Client: My starting design is a nanobody against a HEAT repeat domain-containing protein from a Dehalococcoidia bacterium.

Target: MKDIAELTKQLGEKDSGMRRSAAELLGSTADETVIDALIPVLKDENRFVRQEAVLALKKIGGSRAAEHLTQALNTEKNEFVRDFIKMALERLQSKESASS

Nanobody: QVQLVESGGGSVQAGGSLRLSCAASGVTSSILFMGWFRQAPGKQREFVAAINVKTGNTYYADSVKGRFTITRDNAKNTMYLQMDSLKPEDTAVYYCNAYVYDEDDDIEEYWGQGTQVTVSS

Predicted starting complex, target first:
């Protein structure tokens, strides 16, 4: 089994499938410490790796995840990935309101 | 459990048309996006088209713009890809995918098993 350190290293692999898999698994840890590792993945050259980072951050949740997704929306050029970020933010904000 | 089933693949000559279908079943919550990807032998899976189910916004890879059209039949939970002016480079296995909320409010990605499209010159 790979731990967080090994998964974070995998985020640097040349194969985008490997990077995407690492982002997915990091998101599943539900550990806010992995947010820092996922922030640069929001700027990955491969848009599907960027999508997976969005899903991972949405799954972790919290104000830090929402803040970085908002920043990513301001710089993301691919319209589908932008739409995907908007959806994730809408859900995060909805969950925050419901839990108060 | 959500299941996606593609149909409509086949063989055509260049310049021909095909219409792919993707039927979603087992959906207990909202489908957010549906889309098409394709994978040619020896290549990475690549994006073809997607539709935002709520807004109806559509997105296309540059290589298919003007030739492919994605639509959705809301009443049937079915998405279509109309492929016109087909070229040999469109030959691939075409996969339907969808992003769906599960009961835990997580977003889950689902894939069909794929349908072969072959375009001969």
């Amino acid at each position: 089994m790979k731990d967080i350190a090994e998964l974070t290293k995998q985020l640097g692999e040349k194969d985008s499938g490997m990077r995407r898999s690492a982002a997915e698994l990091l998101g599943s840890t539900a550990d806010e410490t992995v947010i820092d590792a996922l922030i640069p993945v929001l700027k990955d050259e491969n848009r599907f790796v960027r999508q997976e980072a969005v899903l991972a951050l949405k799954k972790i949740g919290g104000s830090r995840a929402a803040e970085h997704l908002t920043q990513a929306l301001n710089t993301e050029k691919n319209e589908f990935v932008r739409d995907f970020i908007k959806m994730a933010l809408e859900r995060l904000q909805s969950k925050e309101s419901a839990s108060s | 459990q959500v299941q996606l089933v593609e149909s409509g693949g086949g063989s055509v000559q260049a310049g021909g048309s095909l219409r792919l279908s993707c039927a979603a079943s087992g959906v207990t919550s909202s489908i957010l996006f549906m889309g098409w990807f394709r994978q040619a032998p020896g290549k990475q899976r690549e994006f073809v088209a997607a539709i935002n189910v709520k807004t109806g916004n559509t997105y296309y890879a540059d290589s298919v713009k003007g030739r492919f059209t994605i639509t959705r039949d809301n009443a049937k939970n079915t998405m279509y890809l109309q492929m016109d002016s087909l070229k040999p480079e469109d030959t691939a296995v075409y996969y339907c995918n969808a992003y769906v909320y599960d009961e835990d409010d997580d977003i889950e990605e689902y894939w069909g098993q794929g349908t072969q499209v072959t375009v001969s010159s």

How does it sit?

Consultant: Every structure and outcome here is a computed prediction, with no measurement behind it. Numbering runs sequentially along each chain, without an antibody scheme.

The nanobody lies against a mostly helical surface. Its CDR1 and CDR2 loops cover the target's Phe80, Asp83, Phe84 and Met87, while framework residues Phe37 and Phe47 meet the target's Phe48. CDR3 reaches over Leu55 to a basic rim of Arg20, Lys58, Lys59 and Arg91.

Client: What happens with Y99G and E109S in CDR3?

Consultant: The binder's Tyr99 hydrogen-bonds to the target's Gln51 and rests on Leu55 and Phe84, while Glu109 forms a salt bridge with Arg20 but sits near the like-charged Glu52. This variant is strongly disfavored by the calculation and has no reliable pose. Losing either the ring or the charge could be responsible, so the parent sequence stays.

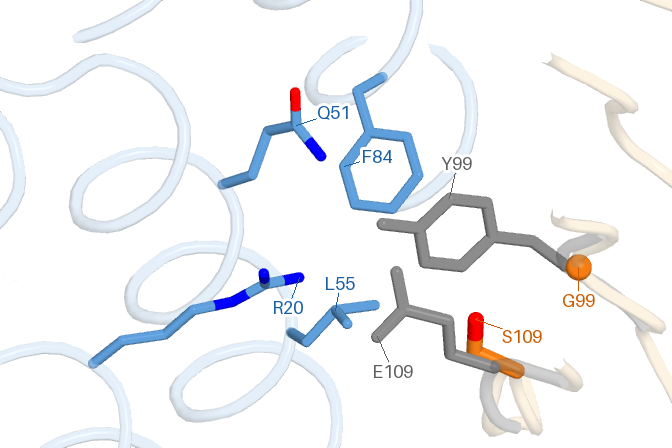
Y99G and E109S overlaid on the parent's pose near target Arg20, Gln51, Leu55 and Phe84, with old side chains gray, new ones orange and target residues blue. In every panel, a dashed line is a polar contact in that particular model; only those that persist from model to model count as bonds in the text.

Client: And F33N with D105Y?

Consultant: Phe33 in CDR1 lies against the target's Phe80, Asp83, Phe84 and Met87. Asp105 in CDR3 pairs with Arg91 and hydrogen-bonds to Lys58 through the backbone. The calculation heavily disfavors the pair, leaving the placement uncertain. Asparagine probably covers that oily patch poorly, and tyrosine cannot replace the salt bridge.

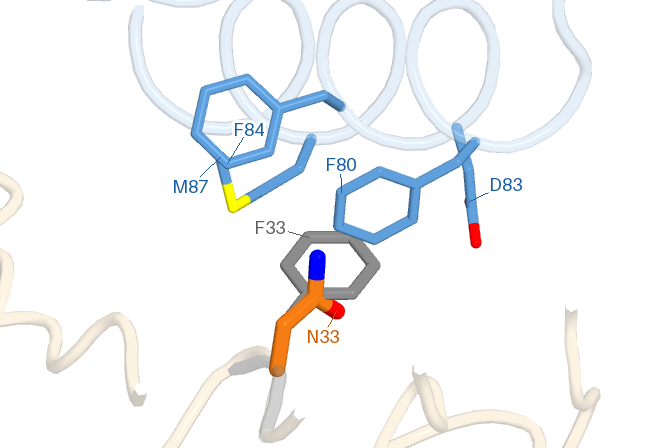
F33N overlaid on the parent's pose beside target Phe80, Asp83, Phe84 and Met87.

Client: What about Y99I and Y101F?

Consultant: Tyr99 holds the target's Gln51, Leu55 and Phe84, and Tyr101, also in CDR3, both leans on and hydrogen-bonds to Arg91. The variant is sharply disfavored, with no dependable binding mode. Both hydroxyls disappear, along with one ring, so hydrophobic character alone may not be enough.

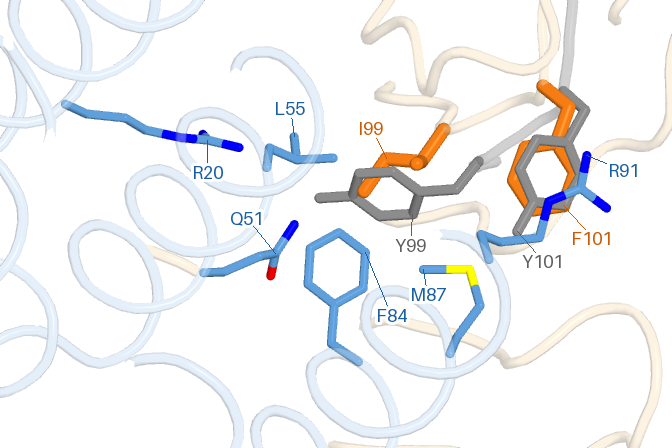
Y99I and Y101F near target Gln51, Leu55, Phe84 and Arg91.

Client: Suppose we combine F33V and Y101D?

Consultant: That replaces the ring on the target's Phe80 patch and the ring on Arg91. It is disfavored by the calculation. Val33 keeps Phe80, Phe84 and Met87 but misses Asp83, and the binder's Ile107 leaves Met87. Asp101 gains a salt bridge to Arg91, and Asp106 one to Lys58, but these apparently cannot offset the reduced packing.

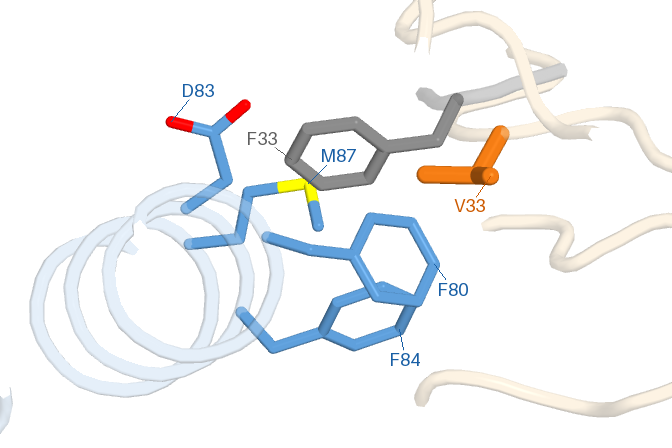
F33V against target Phe80, Asp83, Phe84 and Met87.

Client: How do Y59M and D106W fare?

Consultant: Tyr59 in CDR2 lies along the target's Glu79, Phe80 and Asp83, hydrogen-bonding to the last. Asp106 in CDR3 touches Lys59. The calculation disfavors this variant. Met59 contacts Arg47 and Phe80 without the Asp83 bond, a plausible cost. Trp106 still touches only Lys59, and the binder's Ile107 loses Lys58.

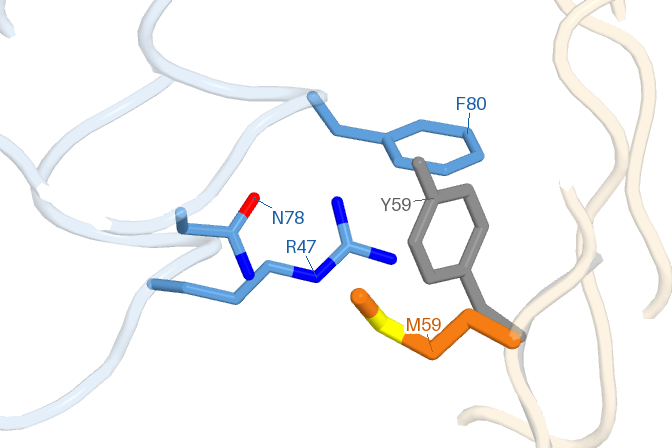
Y59M near target Arg47, Asn78 and Phe80, with the old binder overlaid on the new pose.

Client: And N52K alongside Y101F?

Consultant: Asn52 in CDR2 hydrogen-bonds to the target's Asp83, as Tyr101 does to Arg91. These mutations are disfavored. Lys52 only grazes Asp83 despite its opposite charge, and Phe101 packs against Met87 and Arg91. The lost hydrogen bonds may explain the decline. Since Y101F allows a pose here, Y99I looks the likelier problem in their earlier pairing.

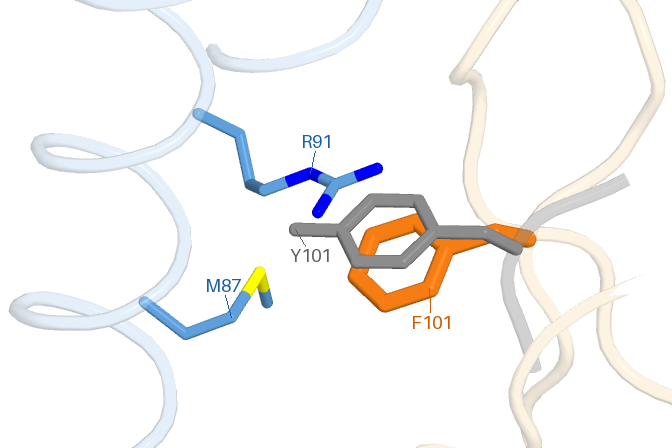
Y101F beside target Met87 and Arg91.

Client: What does Y99V with E109D do?

Consultant: Tyr99 spans the target's Gln51, Leu55 and Phe84, and Glu109 reaches Arg20. The result is strongly disfavored, and no trustworthy pose emerges. Both side chains get shorter, so each might fall short of its partners, even with the negative charge preserved.

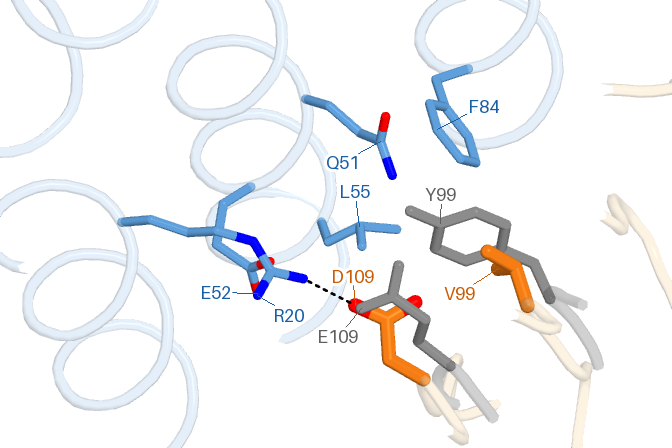
Y99V and E109D near target Arg20, Gln51, Glu52, Leu55 and Phe84.

Client: How about Y59F plus Y99I?

Consultant: These tyrosines hydrogen-bond to the target's Asp83 and Gln51 respectively, and pack on Phe80 and Phe84. The calculation disfavors the combination by a wide margin and cannot place it confidently. Neither replacement can make those bonds, although their separate costs are unknown.

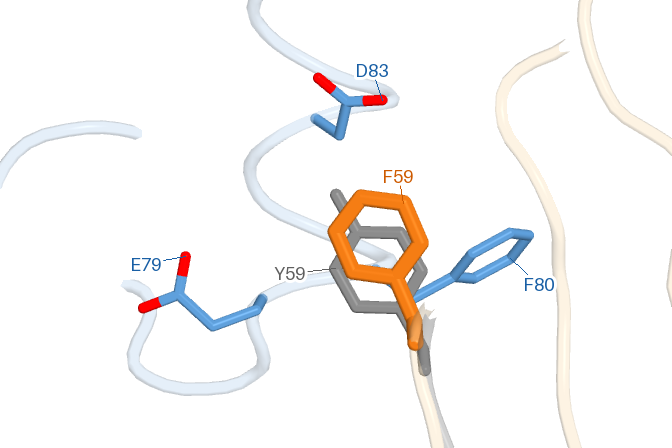
Y59F beside target Glu79, Phe80 and Asp83.

Client: What if Y99F accompanies I107Y?

Consultant: Tyr99 shares the target's Leu55 with Ile107 of CDR3, which also contacts Lys58 and Met87. This variant is heavily disfavored, with an unresolved pose. Position 99 may need its hydroxyl as well as its ring, or tyrosine at 107 may crowd the site.

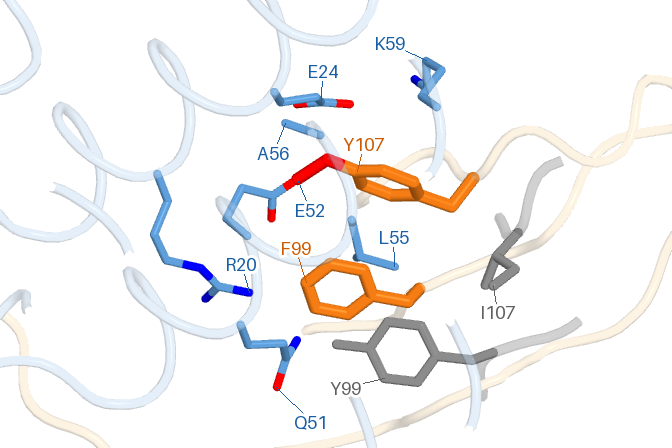
I107Y and Y99F near target Arg20, Gln51, Leu55 and Lys59.

Client: And Y59G with I107L?

Consultant: Tyr59 covers the target's Glu79, Phe80 and Asp83, and Ile107 sits among Leu55, Lys58 and Met87. The calculation strongly disfavors the pair and offers no firm placement. Deleting the tyrosine side chain seems the larger disruption, though leucine's different branching could also matter.

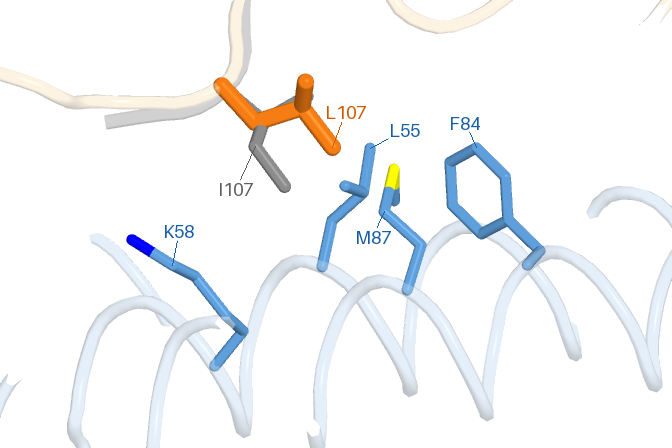
I107L overlaid on the parent's pose near target Leu55, Lys58, Phe84 and Met87.

Client: What comes of L32P and I107V?

Consultant: Leu32 in CDR1 touches the target's Met87, as does Ile107, along with Leu55 and Lys58. This variant is favored by the calculation and becomes the parent sequence. Val107 retains those partners, while Pro32 merely brushes Met87. The binder's Asn52 adds packing on Asp83, and Glu109 is no longer close to Glu52, though Tyr101 loses its hydrogen bond to Arg91. Reduced repulsion may help, but neither mutation can be credited alone.

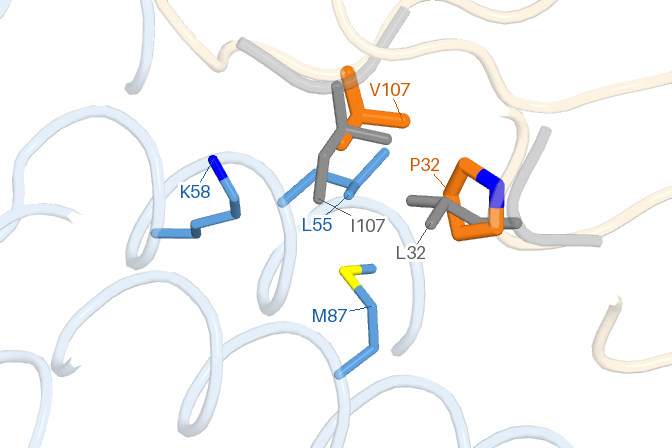
I107V and L32P near target Leu55, Lys58 and Met87.

Client: From that parent, what about F33Q and Y59F?

Consultant: Both residues lie on the target's Phe80 and Asp83, with Tyr59 donating a hydrogen bond to the acid. The variant is sharply disfavored and lacks a credible pose. Losing a ring and a neighboring hydroxyl probably undermines the same patch from both sides.

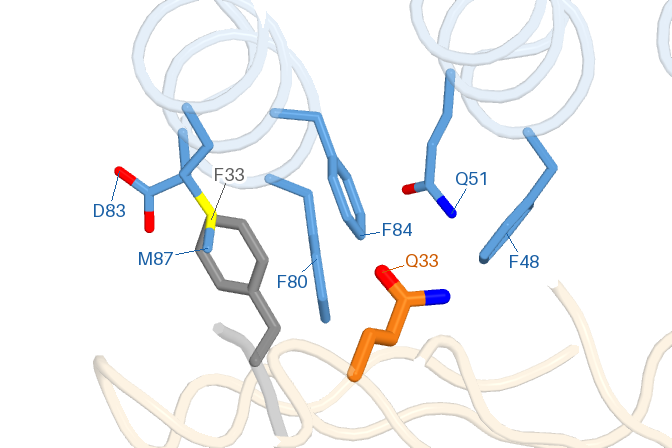
F33Q near target Phe80, Asp83, Phe84 and Met87.

Client: And Y59G together with D106Y?

Consultant: Tyr59 packs on the target's Glu79, Phe80 and Asp83, while Asp106 touches Lys59. The calculation heavily disfavors this variant, and its position is indeterminate. Glycine leaves the Phe80 region less covered, and tyrosine removes a negative charge near the basic rim. Either could contribute.

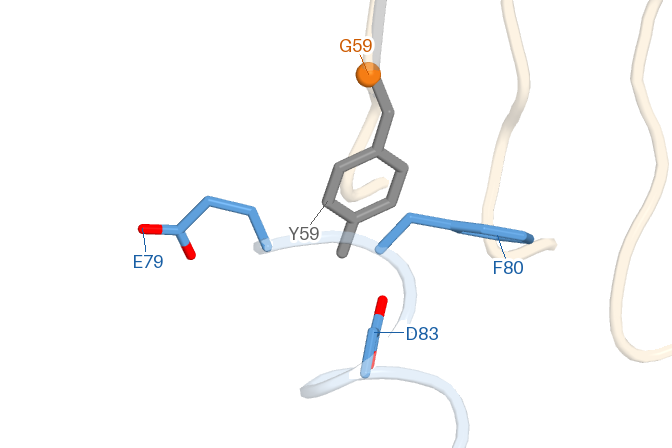
Y59G overlaid on the parent's pose beside target Glu79, Phe80 and Asp83.

Client: How does P32I with Y101W turn out?

Consultant: Pro32 hardly reaches the target's Met87, and Tyr101 now rests on Met87 and Arg91. The calculation favors the pair, so both enter the parent sequence. Ile32 packs against Met87, and Trp101 spans Lys58, Met87 and Arg91. The broad indole plausibly suits those long side chains, though isoleucine may help too. Elsewhere, the binder's Phe47 gains Phe80 and Asp105 packs on Arg91, while Phe33 loses Met87 and Asn52 its packing on Asp83.

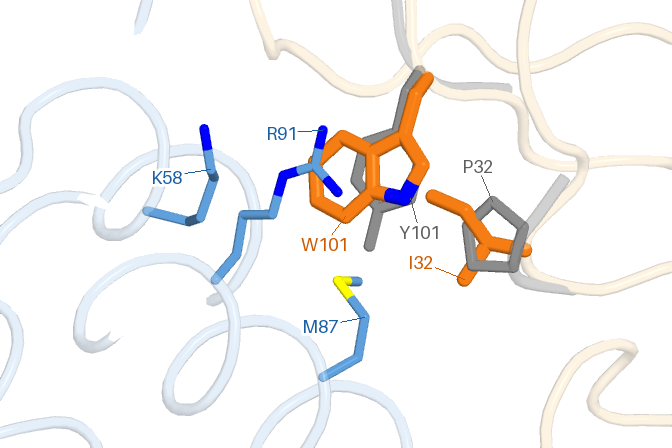
Y101W and P32I beside target Lys58, Met87 and Arg91.

Client: What about F33M and Y99V?

Consultant: Phe33 now contacts the target's Phe80, Asp83 and Phe84, and Tyr99 still holds Gln51, Leu55 and Phe84. The variant is strongly disfavored, with no settled pose. Both rings on Phe84 are gone, and these aliphatic replacements probably cannot reproduce their fit.

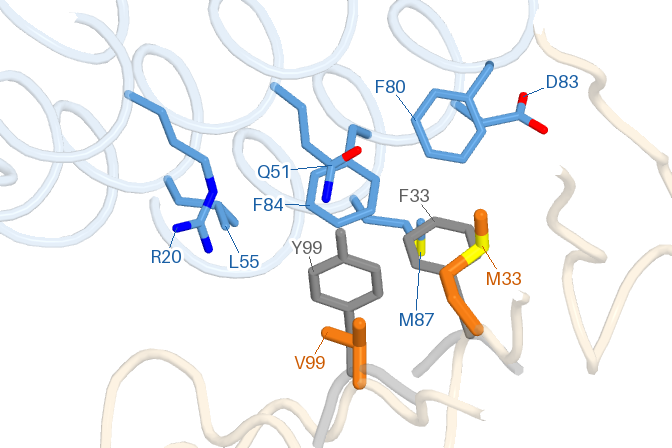
F33M and Y99V near target Gln51, Leu55, Phe80 and Phe84.

Client: And I31L with V100A?

Consultant: Neither Ile31 in CDR1 nor Val100 in CDR3 touches the target consistently. This variant is favored by the calculation and becomes the parent sequence. The new residues make no lasting contact either, although the binder's Phe47 picks up the target's Phe48. The loops may settle differently, but direct contacts do not explain the gain.

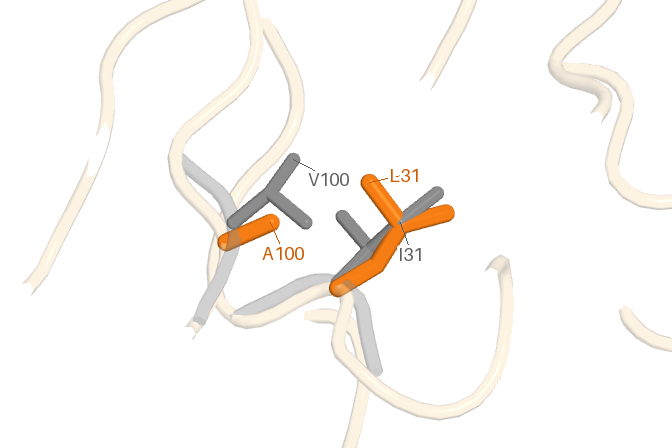
I31L and V100A, with no target residue close enough to be drawn.

Client: Which design comes out best overall?

Consultant: The one carrying I31L, L32I, V100A, Y101W and I107V. The calculation strongly favors it over the start and places its interface confidently.

Final sequence: QVQLVESGGGSVQAGGSLRLSCAASGVTSSLIFMGWFRQAPGKQREFVAAINVKTGNTYYADSVKGRFTITRDNAKNTMYLQMDSLKPEDTAVYYCNAYAWDEDDDVEEYWGQGTQVTVSS

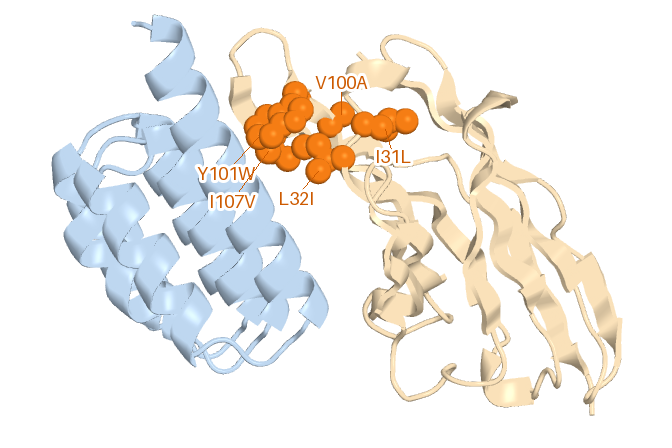
The final complex, with the target pale blue, the binder pale orange and side chains that differ from the start shown as orange spheres.

Client: So what does this target want from a binder?

Consultant: The predictions favor an aromatic core with well-placed hydrogen bonds. The binder's Phe33 and Tyr59 cover the target's Phe80 region, with Tyr59 and Asn52 bonding to Asp83. Tyr99 packs on Leu55 and Phe84 and, in the final model, hydrogen-bonds to Gln51 and Arg20. Framework Phe37 and Phe47 cover the target's Phe48.

Around that core, the favored design has hydrophobic Ile32 on Met87, compact Val107 on Leu55, and broad Trp101 across Lys58, Met87 and Arg91. Acidic Asp105 forms salt bridges with Lys58 and Arg91.

The predictions argue against replacing Phe33, Tyr59 or, above all, Tyr99, and against trading rings for extra salt bridges. Every variant altering one of those residues is disfavored, although each also carries a second mutation, so their individual importance remains an inference.